The target is a DUF2249 domain-containing protein from Burkholderiales.

Target sequence: MSFPSPSVLDLRPVAPAERHTLVFSRLQALAAGDGLLLVDDHDPAPLQRQLLERFPGRFAVAYLEDGPEVWQLEIRKAVPAEAAGSCCSGGRCCG

Starting nanobody (VHH) binder, numbered sequentially along the chain: DVQLVESGGGLVQPGGSLRLSCAASGFTSGYSFLGWFRQAPGKEREFIGAIDVGVGLPFYAISEKGRFTISRDNSKNTLYLQMNSLRPEDTAVYYCAKTSSGRARRPSAWDYWGQGTLVTVSS

The predicted pose of the binder on its target:
Amino acid sequence: MSFPSPSVLDLRPVAPAERHTLVFSRLQALAAGDGLLLVDDHDPAPLQRQLLERFPGRFAVAYLEDGPEVWQLEIRKAVPAEAAGSCCSGGRCCG
Amino acid sequence: DVQLVESGGGLVQPGGSLRLSCAASGFTSGYSFLGWFRQAPGKEREFIGAIDVGVGLPFYAISEKGRFTISRDNSKNTLYLQMNSLRPEDTAVYYCAKTSSGRARRPSAWDYWGQGTLVTVSS
Repeated sequence: MSFPSPSVLDLRPVAPAERHTLVFSRLQALAAGDGLLLVDDHDPAPLQRQLLERFPGRFAVAYLEDGPEVWQLEIRKAVPAEAAGSCCSGGRCCG
Repeated sequence: DVQLVESGGGLVQPGGSLRLSCAASGFTSGYSFLGWFRQAPGKEREFIGAIDVGVGLPFYAISEKGRFTISRDNSKNTLYLQMNSLRPEDTAVYYCAKTSSGRARRPSAWDYWGQGTLVTVSS
């Protein structure tokens, strides 16, 4: 099983003041295992930091392109351990 | 004292497969990636892909088109790179690396590196 391709959100035509709200609206709409690929003309480091600090363990966040002209940040929503079947599957944990 | 030790490199024929391992030790939990790079003769180190240690989801270079799969065995703290359909241009020294940065494509953003394991694809 592979994870689905992330949906793309291009922030470059979006006014800077609106970008944060738009990104978080899209993140709230993600199902577990789904991803969002942000394309930006500025380094979204504040967003990366915010996701990691305020939502630990909920998102995997990686730069696939880190400038200097275009930044691409892939954000993927974690699959909860219970929903992923990580316990009691295949005999690796309690019955 | 982070340590990363690659193994599994060797000579393989075109079209073949090879699985590389990276034994990782000596670091605490927190935001980090374990990843794979390669360096062909005369070229710079090239990002292949990485896995987020906490969440366990893999990320691949934009140029990567599905021949390589990254996985991790949490119980052994071992990172794997499964390489299929190998071609002569895949000949390189393959490196395991660790970063806290998330800036996966830049080798300078990676804090720790293994010694490398040589993969040669030739008939």

All structures and binding outcomes here are computed predictions, with no experimental measurements behind them.

## Round 1

How does p.Val55Phe, in CDR2, affect the starting design?

Result: Predicted binding is weaker, so the starting design remains the incumbent, the best so far. Binder Val55 rests against target Gly57, Ala60 and Ala78, whereas the phenylalanine variant cannot be placed reliably on the target. With no dependable new contacts to compare, the cause is unclear.

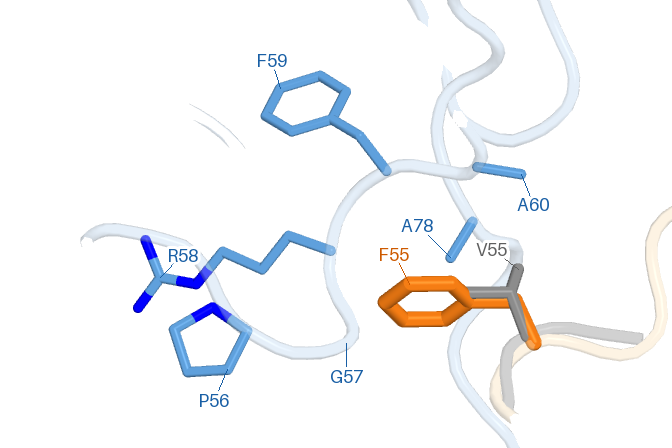
Close-up of p.Val55Phe laid onto the earlier design's pose, with the old side chain gray, the new one orange and target residues, including Gly57, Ala60 and Ala78, blue. Here and below, any dashes link polar atoms that lie close in one sampled model; the text follows the consensus of the predictions, so the two can differ.

## Round 2

What follows from p.Phe59His in CDR2?

Result: The variant is far less likely to bind, by the model, and is dropped. Binder Phe59 lies across target strand residues Ala60, Val61, Ala62 and Glu74. With histidine, no trustworthy pose emerges. Its smaller, more polar ring is probably a poor cover for this largely nonpolar patch.

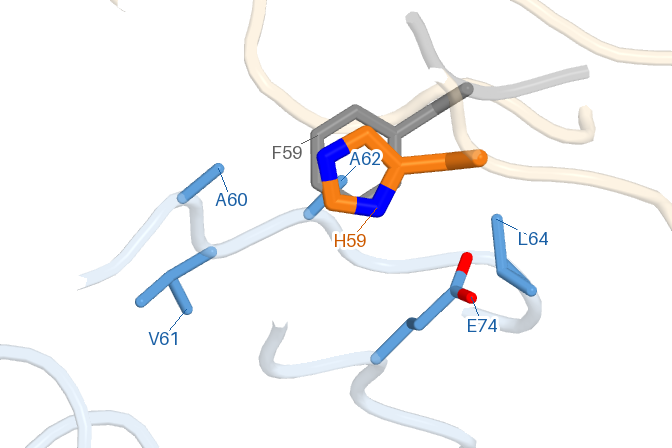
The change p.Phe59His beside target Ala60, Val61, Ala62 and Glu74.

## Round 3

How does the design respond to p.Arg103Leu in CDR3?

Result: Predicted binding is much weaker, and arginine stays. Binder Arg103 forms a salt bridge with target Asp43 and both leans on and hydrogen-bonds to target Tyr63. The variant's placement is uncertain, but a leucine side chain can supply neither charge nor hydrogen bonds, which plausibly explains the loss.

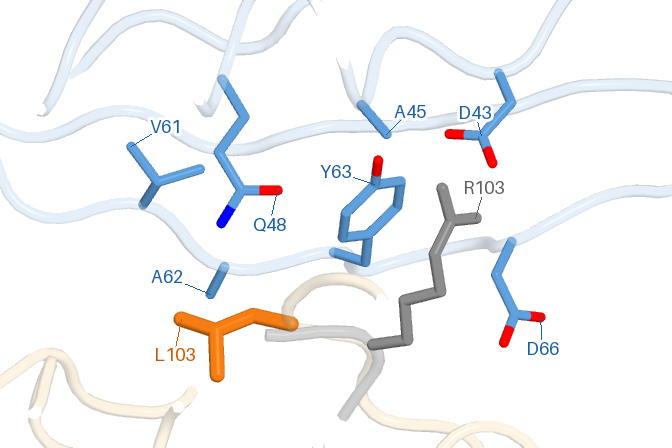
The change p.Arg103Leu with target Asp43, Tyr63 and Asp66.

## Round 4

What does p.Arg103Thr do at the same site?

Result: By the model, this variant is far less likely to bind than the incumbent, which stands. No reliable pose is found. Threonine is polar, but it is short and neutral, suggesting that polarity alone cannot replace arginine's reach and charge near target Asp43 and Tyr63.

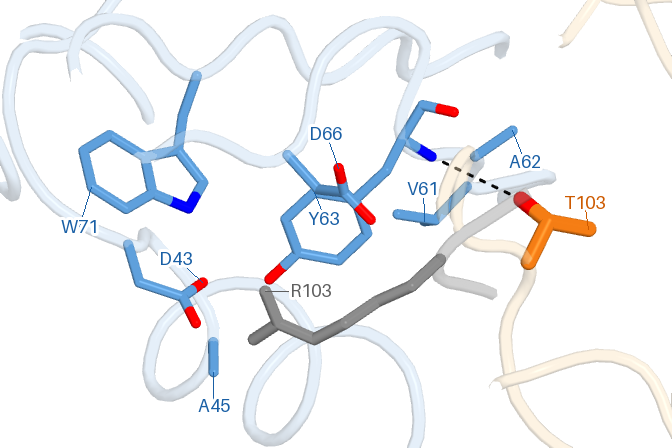
The change p.Arg103Thr with target Asp43, Tyr63, Asp66 and Trp71.

## Round 5

How does p.Phe59Met, in CDR2, compare with the incumbent?

Result: Predicted binding is far weaker, so the change is discarded. The contacts of binder Phe59 with target Ala60, Val61, Ala62 and Glu74 give way to an uncertain arrangement. Methionine is hydrophobic but flexible, so the patch may need the broad, rigid face of a ring.

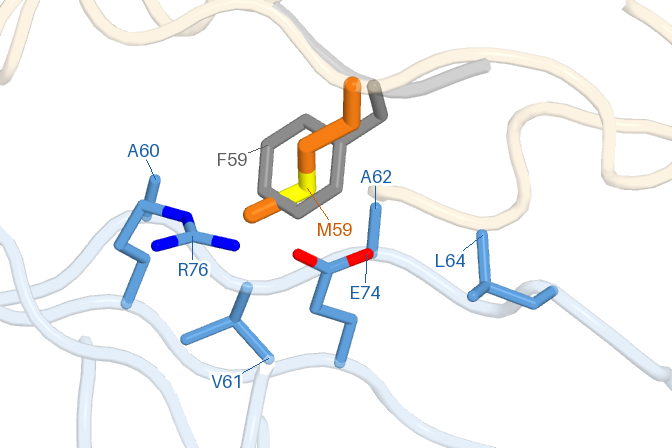
The change p.Phe59Met near target Ala60, Ala62, Glu74 and Arg76.

## Round 6

What is the effect of p.Asp52Trp in CDR2?

Result: The model rates the variant much less likely to bind, and aspartate is retained. Binder Asp52 sits against target Ala60, while the tryptophan variant has no dependable placement. A bulky, rigid and mostly nonpolar side chain may be hard to accommodate here.

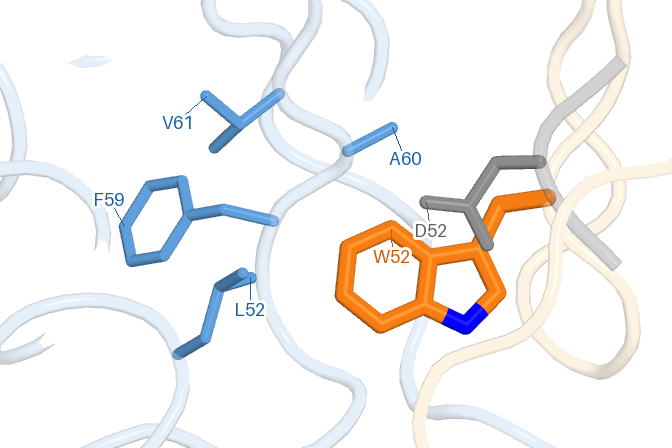
The change p.Asp52Trp with target Leu52, Phe59, Ala60 and Val61.

## Round 7

What happens with p.Ala104Leu in CDR3?

Result: Predicted binding is far stronger, and the variant becomes the incumbent. Binder Ala104 makes a backbone-to-backbone hydrogen bond with target Tyr63. Leucine preserves that bond and adds packing against target Ala62, while binder Phe59 gains contact with target Arg76. The larger side chain probably buries more nonpolar surface beside the paired backbones, steadying CDR3 on the target strand.

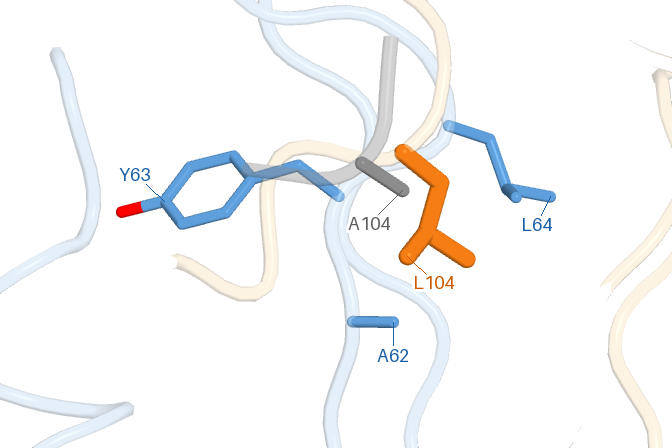
The change p.Ala104Leu beside target Ala62, Tyr63 and Leu64.

## Round 8

With binder Leu104 in place, how does p.Val55Ile in CDR2 fare?

Result: Predicted binding is about the same, and the incumbent stays. Isoleucine keeps valine's contacts with target Gly57, Ala60 and Ala78 and also reaches target Phe59. Binder Arg103 gains a hydrogen bond to target Tyr63, yet these additions bring no clear benefit.

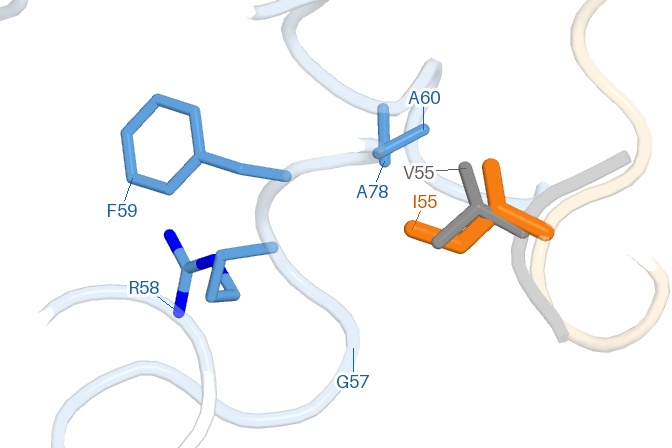
The change p.Val55Ile with target Gly57, Phe59, Ala60 and Ala78.

## Round 9

What does p.Val55Phe do in the binder carrying Leu104?

Result: The variant is more likely to bind, by the model, and takes over as incumbent. The ring retains valine's contacts with target Gly57, Ala60 and Ala78 and adds target Phe59. Elsewhere, binder Tyr31 leaves target Leu52, and binder Leu57 leaves target Ala60.

The same change weakens predicted binding in round 1, and the two backgrounds differ only at binder position 104. Perhaps a better-anchored CDR3 lets the ring settle over the target's small residues.

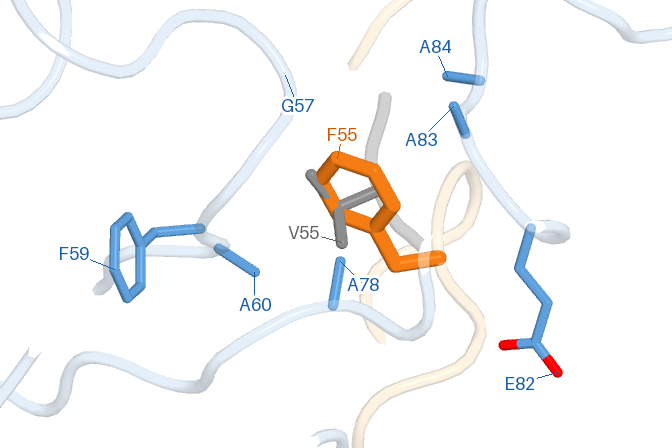
The change p.Val55Phe with target Gly57, Phe59, Ala60 and Ala78.

## Round 10

How does p.Phe55Leu alter this CDR2 site?

Result: The model finds binding about equally likely, so phenylalanine remains. Leucine touches the same target residues, Gly57, Phe59, Ala60 and Ala78, and binder Leu57 regains target Ala60. This patch apparently accepts a sizeable hydrophobic side chain whether or not it is aromatic.

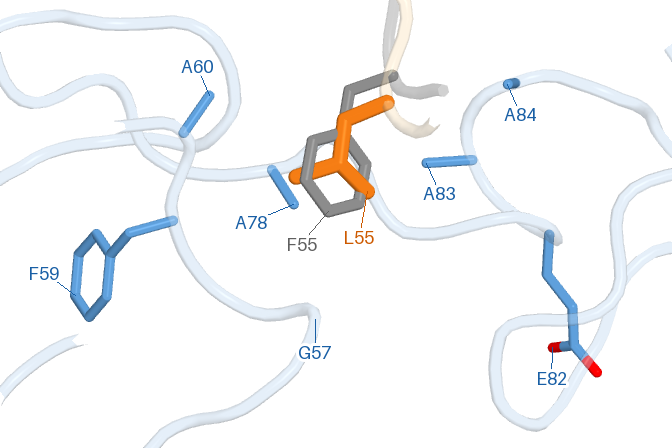
The change p.Phe55Leu near target Gly57, Phe59, Ala60 and Ala78.

## Round 11

What comes of p.Tyr31Leu in CDR1?

Result: Predicted binding is essentially unchanged, and tyrosine is kept. In the incumbent, binder Tyr31 only grazes target Ala60 and Val61, and leucine makes no lasting contact at all. The position seems to contribute little in this pose.

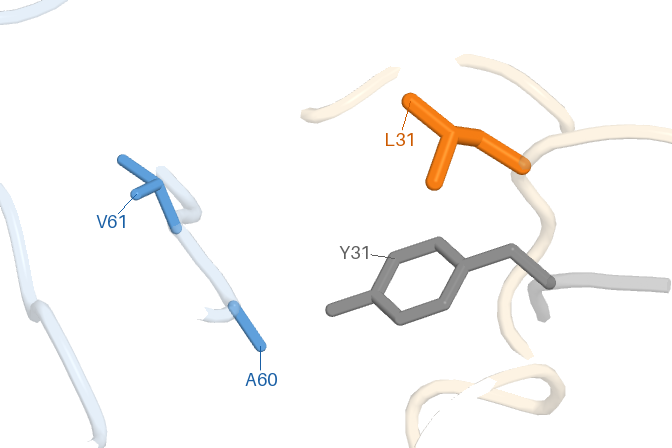
The change p.Tyr31Leu with target Ala60 and Val61.

## Round 12

How does the incumbent respond to p.Leu57Phe in CDR2?

Result: Predicted binding is weaker, so leucine stays. Binder Leu57 contacts target Phe3 and Arg76, and phenylalanine extends this to target Gly33, Ala60 and Ala78. Binder Tyr31 also regains target Leu52, and binder Arg103 hydrogen-bonds to target Tyr63.

However, binder Phe55 loses target Phe59 and Ala60, and binder Pro58 loses its backbone hydrogen bond to target Arg76. The added ring may win its contacts by crowding out more useful ones nearby.

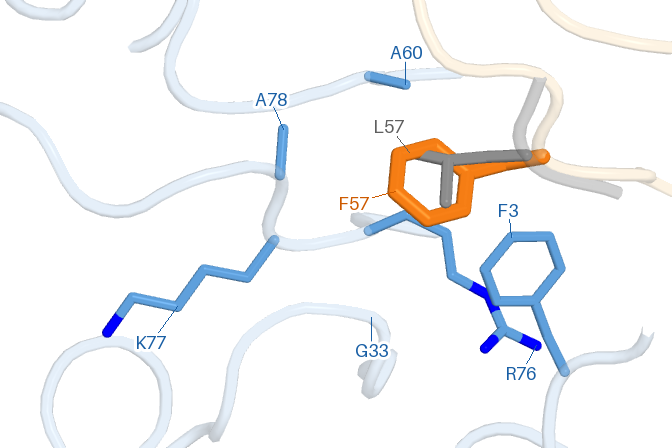
The change p.Leu57Phe among target Phe3, Gly33, Ala60, Arg76 and Ala78.

## Round 13

What is the outcome of p.Gly56Asn in CDR2?

Result: Predicted binding is stronger, making this the new incumbent. Glycine and asparagine both merely brush target Phe3, so the contacts do not explain the gain. Asparagine can adopt some of glycine's turn conformations while being less flexible, so an effect on the loop itself is possible.

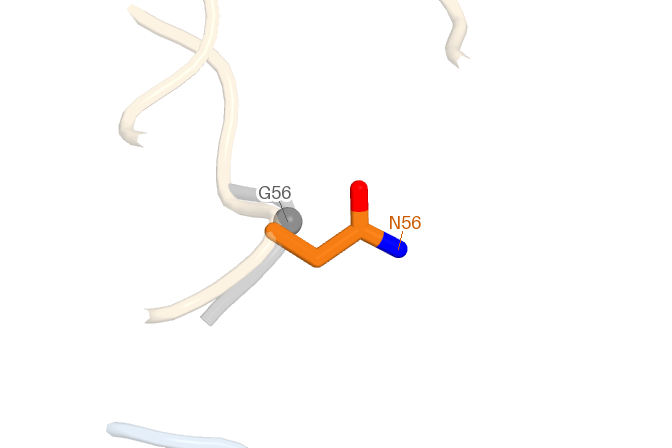
The change p.Gly56Asn, with no target residue near enough to be drawn.

## Round 14

How does p.Phe59Tyr in CDR2 fare?

Result: The variant is less likely to bind, by the model, and is set aside. Binder Phe59 covers target Ala60, Val61, Ala62, Glu74 and Arg76, but tyrosine meets only target Ala62 and Leu64 in a shifted pose.

Binder Leu57 and Pro58 lose their hold on target Arg76, and binder Ile62 leaves target Leu64. In exchange, binder Tyr31 meets target Leu52 and Val61, and binder Ser101 gains a backbone hydrogen bond to target Gln48. The added hydroxyl may not fit where the plain ring sits.

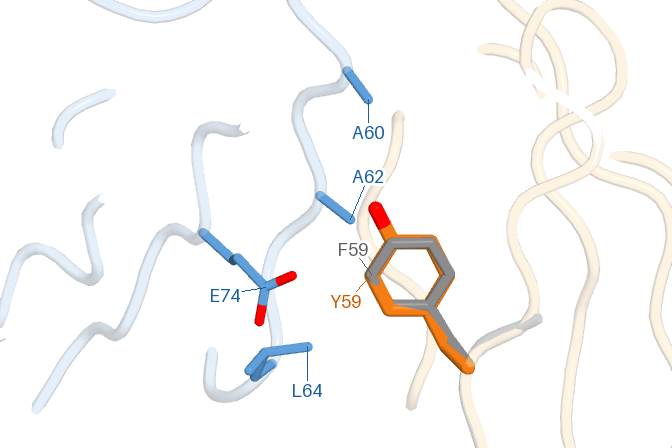
The change p.Phe59Tyr, with the old binder laid onto the new pose, near target Ala60, Ala62, Leu64 and Glu74.

## Round 15

What does p.Asp52Val do in CDR2?

Result: Predicted binding is much weaker, and the incumbent holds. Both residues touch target Ala60. Binder Phe59 loses target Val61, while binder Tyr31 gains target Leu52 and Ala60 and binder Ile62 gains target Glu65. These shifts do not readily explain so large a drop, though a branched nonpolar side chain may disturb the local packing.

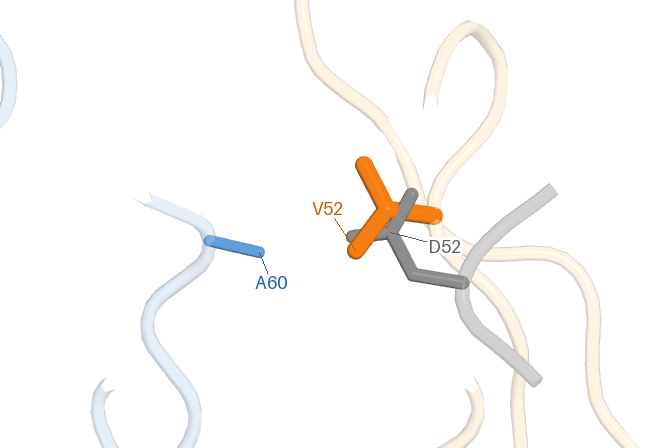
The change p.Asp52Val beside target Ala60.

## Round 16

What follows from p.Phe59Val in CDR2?

Result: By the model, binding is far less likely, and phenylalanine is retained. Valine touches only target Leu64, giving up the ring's whole footprint, and binder Pro58 loses its backbone hydrogen bond to target Arg76. Valine is presumably too short to span the neighboring target strands.

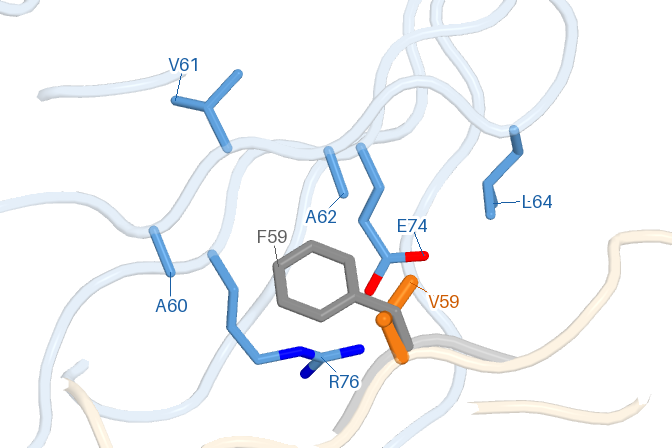
The change p.Phe59Val with target Ala60, Ala62, Leu64, Glu74 and Arg76.

## Round 17

How does p.Phe59Thr compare with the incumbent?

Result: Predicted binding is far weaker, so the change is dropped. Threonine touches target Leu64 and Glu74 and hydrogen-bonds to the latter, but lacks the ring's contacts with target Ala60, Val61, Ala62 and Arg76. Binder Leu57 loses target Phe3, and binder Arg103 trades its salt bridge with target Asp66 for a hydrogen bond to target Tyr63. The new hydrogen bonds seem a poor substitute for broad nonpolar packing.

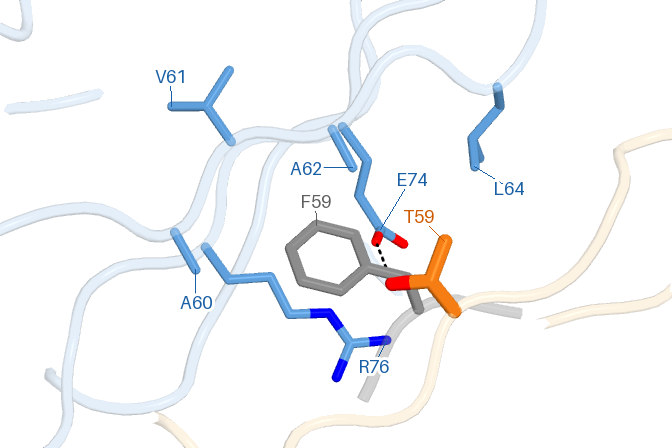
The change p.Phe59Thr near target Ala62, Leu64, Glu74 and Arg76.

## Round 18

What happens with p.Asp52Lys in CDR2?

Result: Predicted binding holds about level, and aspartate stays. Lysine rests against target Ala60 as aspartate does, so negative charge appears unnecessary. Taken with the tryptophan and valine variants, this suggests the site prefers a polar tip on a slender stem.

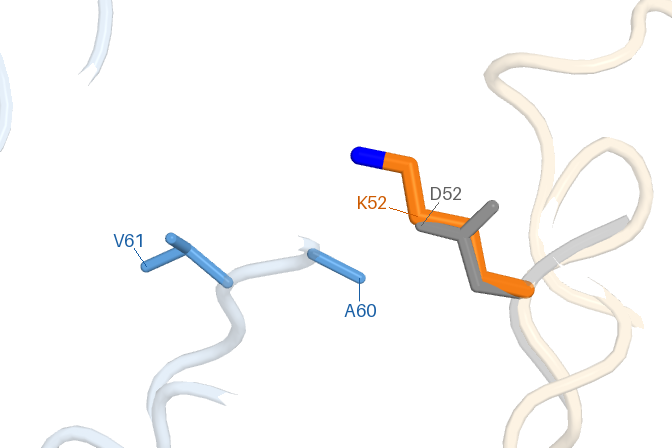
The change p.Asp52Lys with target Ala60 and Val61.

## Round 19

What is the effect of p.Gly102Leu in CDR3?

Result: The variant is about as likely to bind, by the model, and glycine is kept. Leucine preserves the backbone hydrogen bond with target Tyr63 and adds contact with target Val61. The position probably contributes mainly through its backbone.

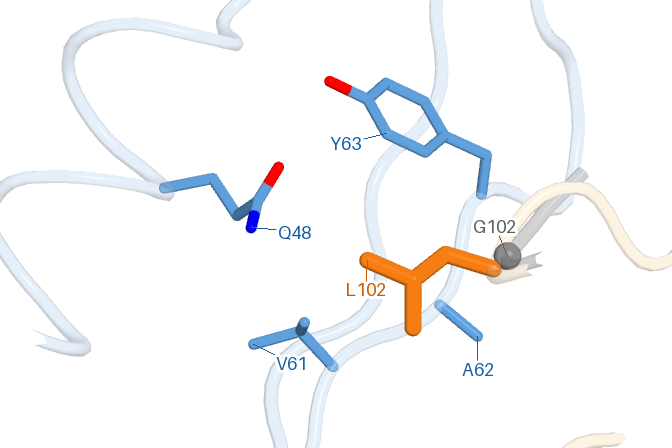
The change p.Gly102Leu beside target Gln48, Val61, Ala62 and Tyr63.

## The overall best design

The best design carries p.Val55Phe/p.Gly56Asn/p.Ala104Leu. Its predicted binding is far stronger than that of the starting design, and its interface is modelled with confidence.

Final sequence: DVQLVESGGGLVQPGGSLRLSCAASGFTSGYSFLGWFRQAPGKEREFIGAIDVGFNLPFYAISEKGRFTISRDNSKNTLYLQMNSLRPEDTAVYYCAKTSSGRLRRPSAWDYWGQGTLVTVSS

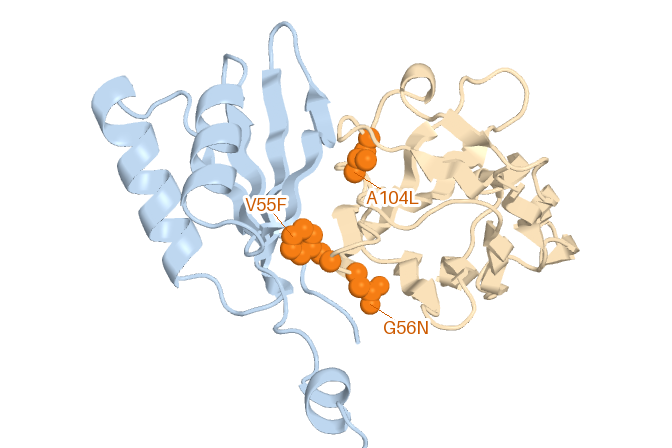
The whole final complex, with the target pale blue, the binder pale orange and the side chains that differ from the start as orange spheres.

## What this target wants from a binder

The predictions favor a binder that holds the target strand from Ala60 to Asp66 with both CDR2 and CDR3. In CDR3, binder positions 102 and 104 pair their backbones with target Tyr63, and leucine at 104 adds packing against target Ala62. Binder Arg105 forms a salt bridge with target Glu65, while binder Arg103 and Arg106 pair with target Asp66 in the final design. Of these arginines only Arg103 is varied, in the starting design, where it appears to need its length and charge.

In CDR2, the model favors phenylalanine at binder position 59 over histidine, methionine, tyrosine, valine and threonine. Binder position 55 suits phenylalanine or leucine over target Gly57, Phe59, Ala60 and Ala78, once binder Leu104 is present. Asparagine is preferred to glycine at binder position 56, and leucine to phenylalanine at 57, while 52 accepts aspartate or lysine. Binder Phe33, Pro58 and framework Ile62 also touch the target but are not varied.

The predictions argue against replacing binder Phe59, putting a shorter neutral residue at 103, adding a ring at 57, or placing valine or tryptophan at 52. Extra contacts alone do not ensure stronger predicted binding, and a change's effect can reverse when another part of the binder differs.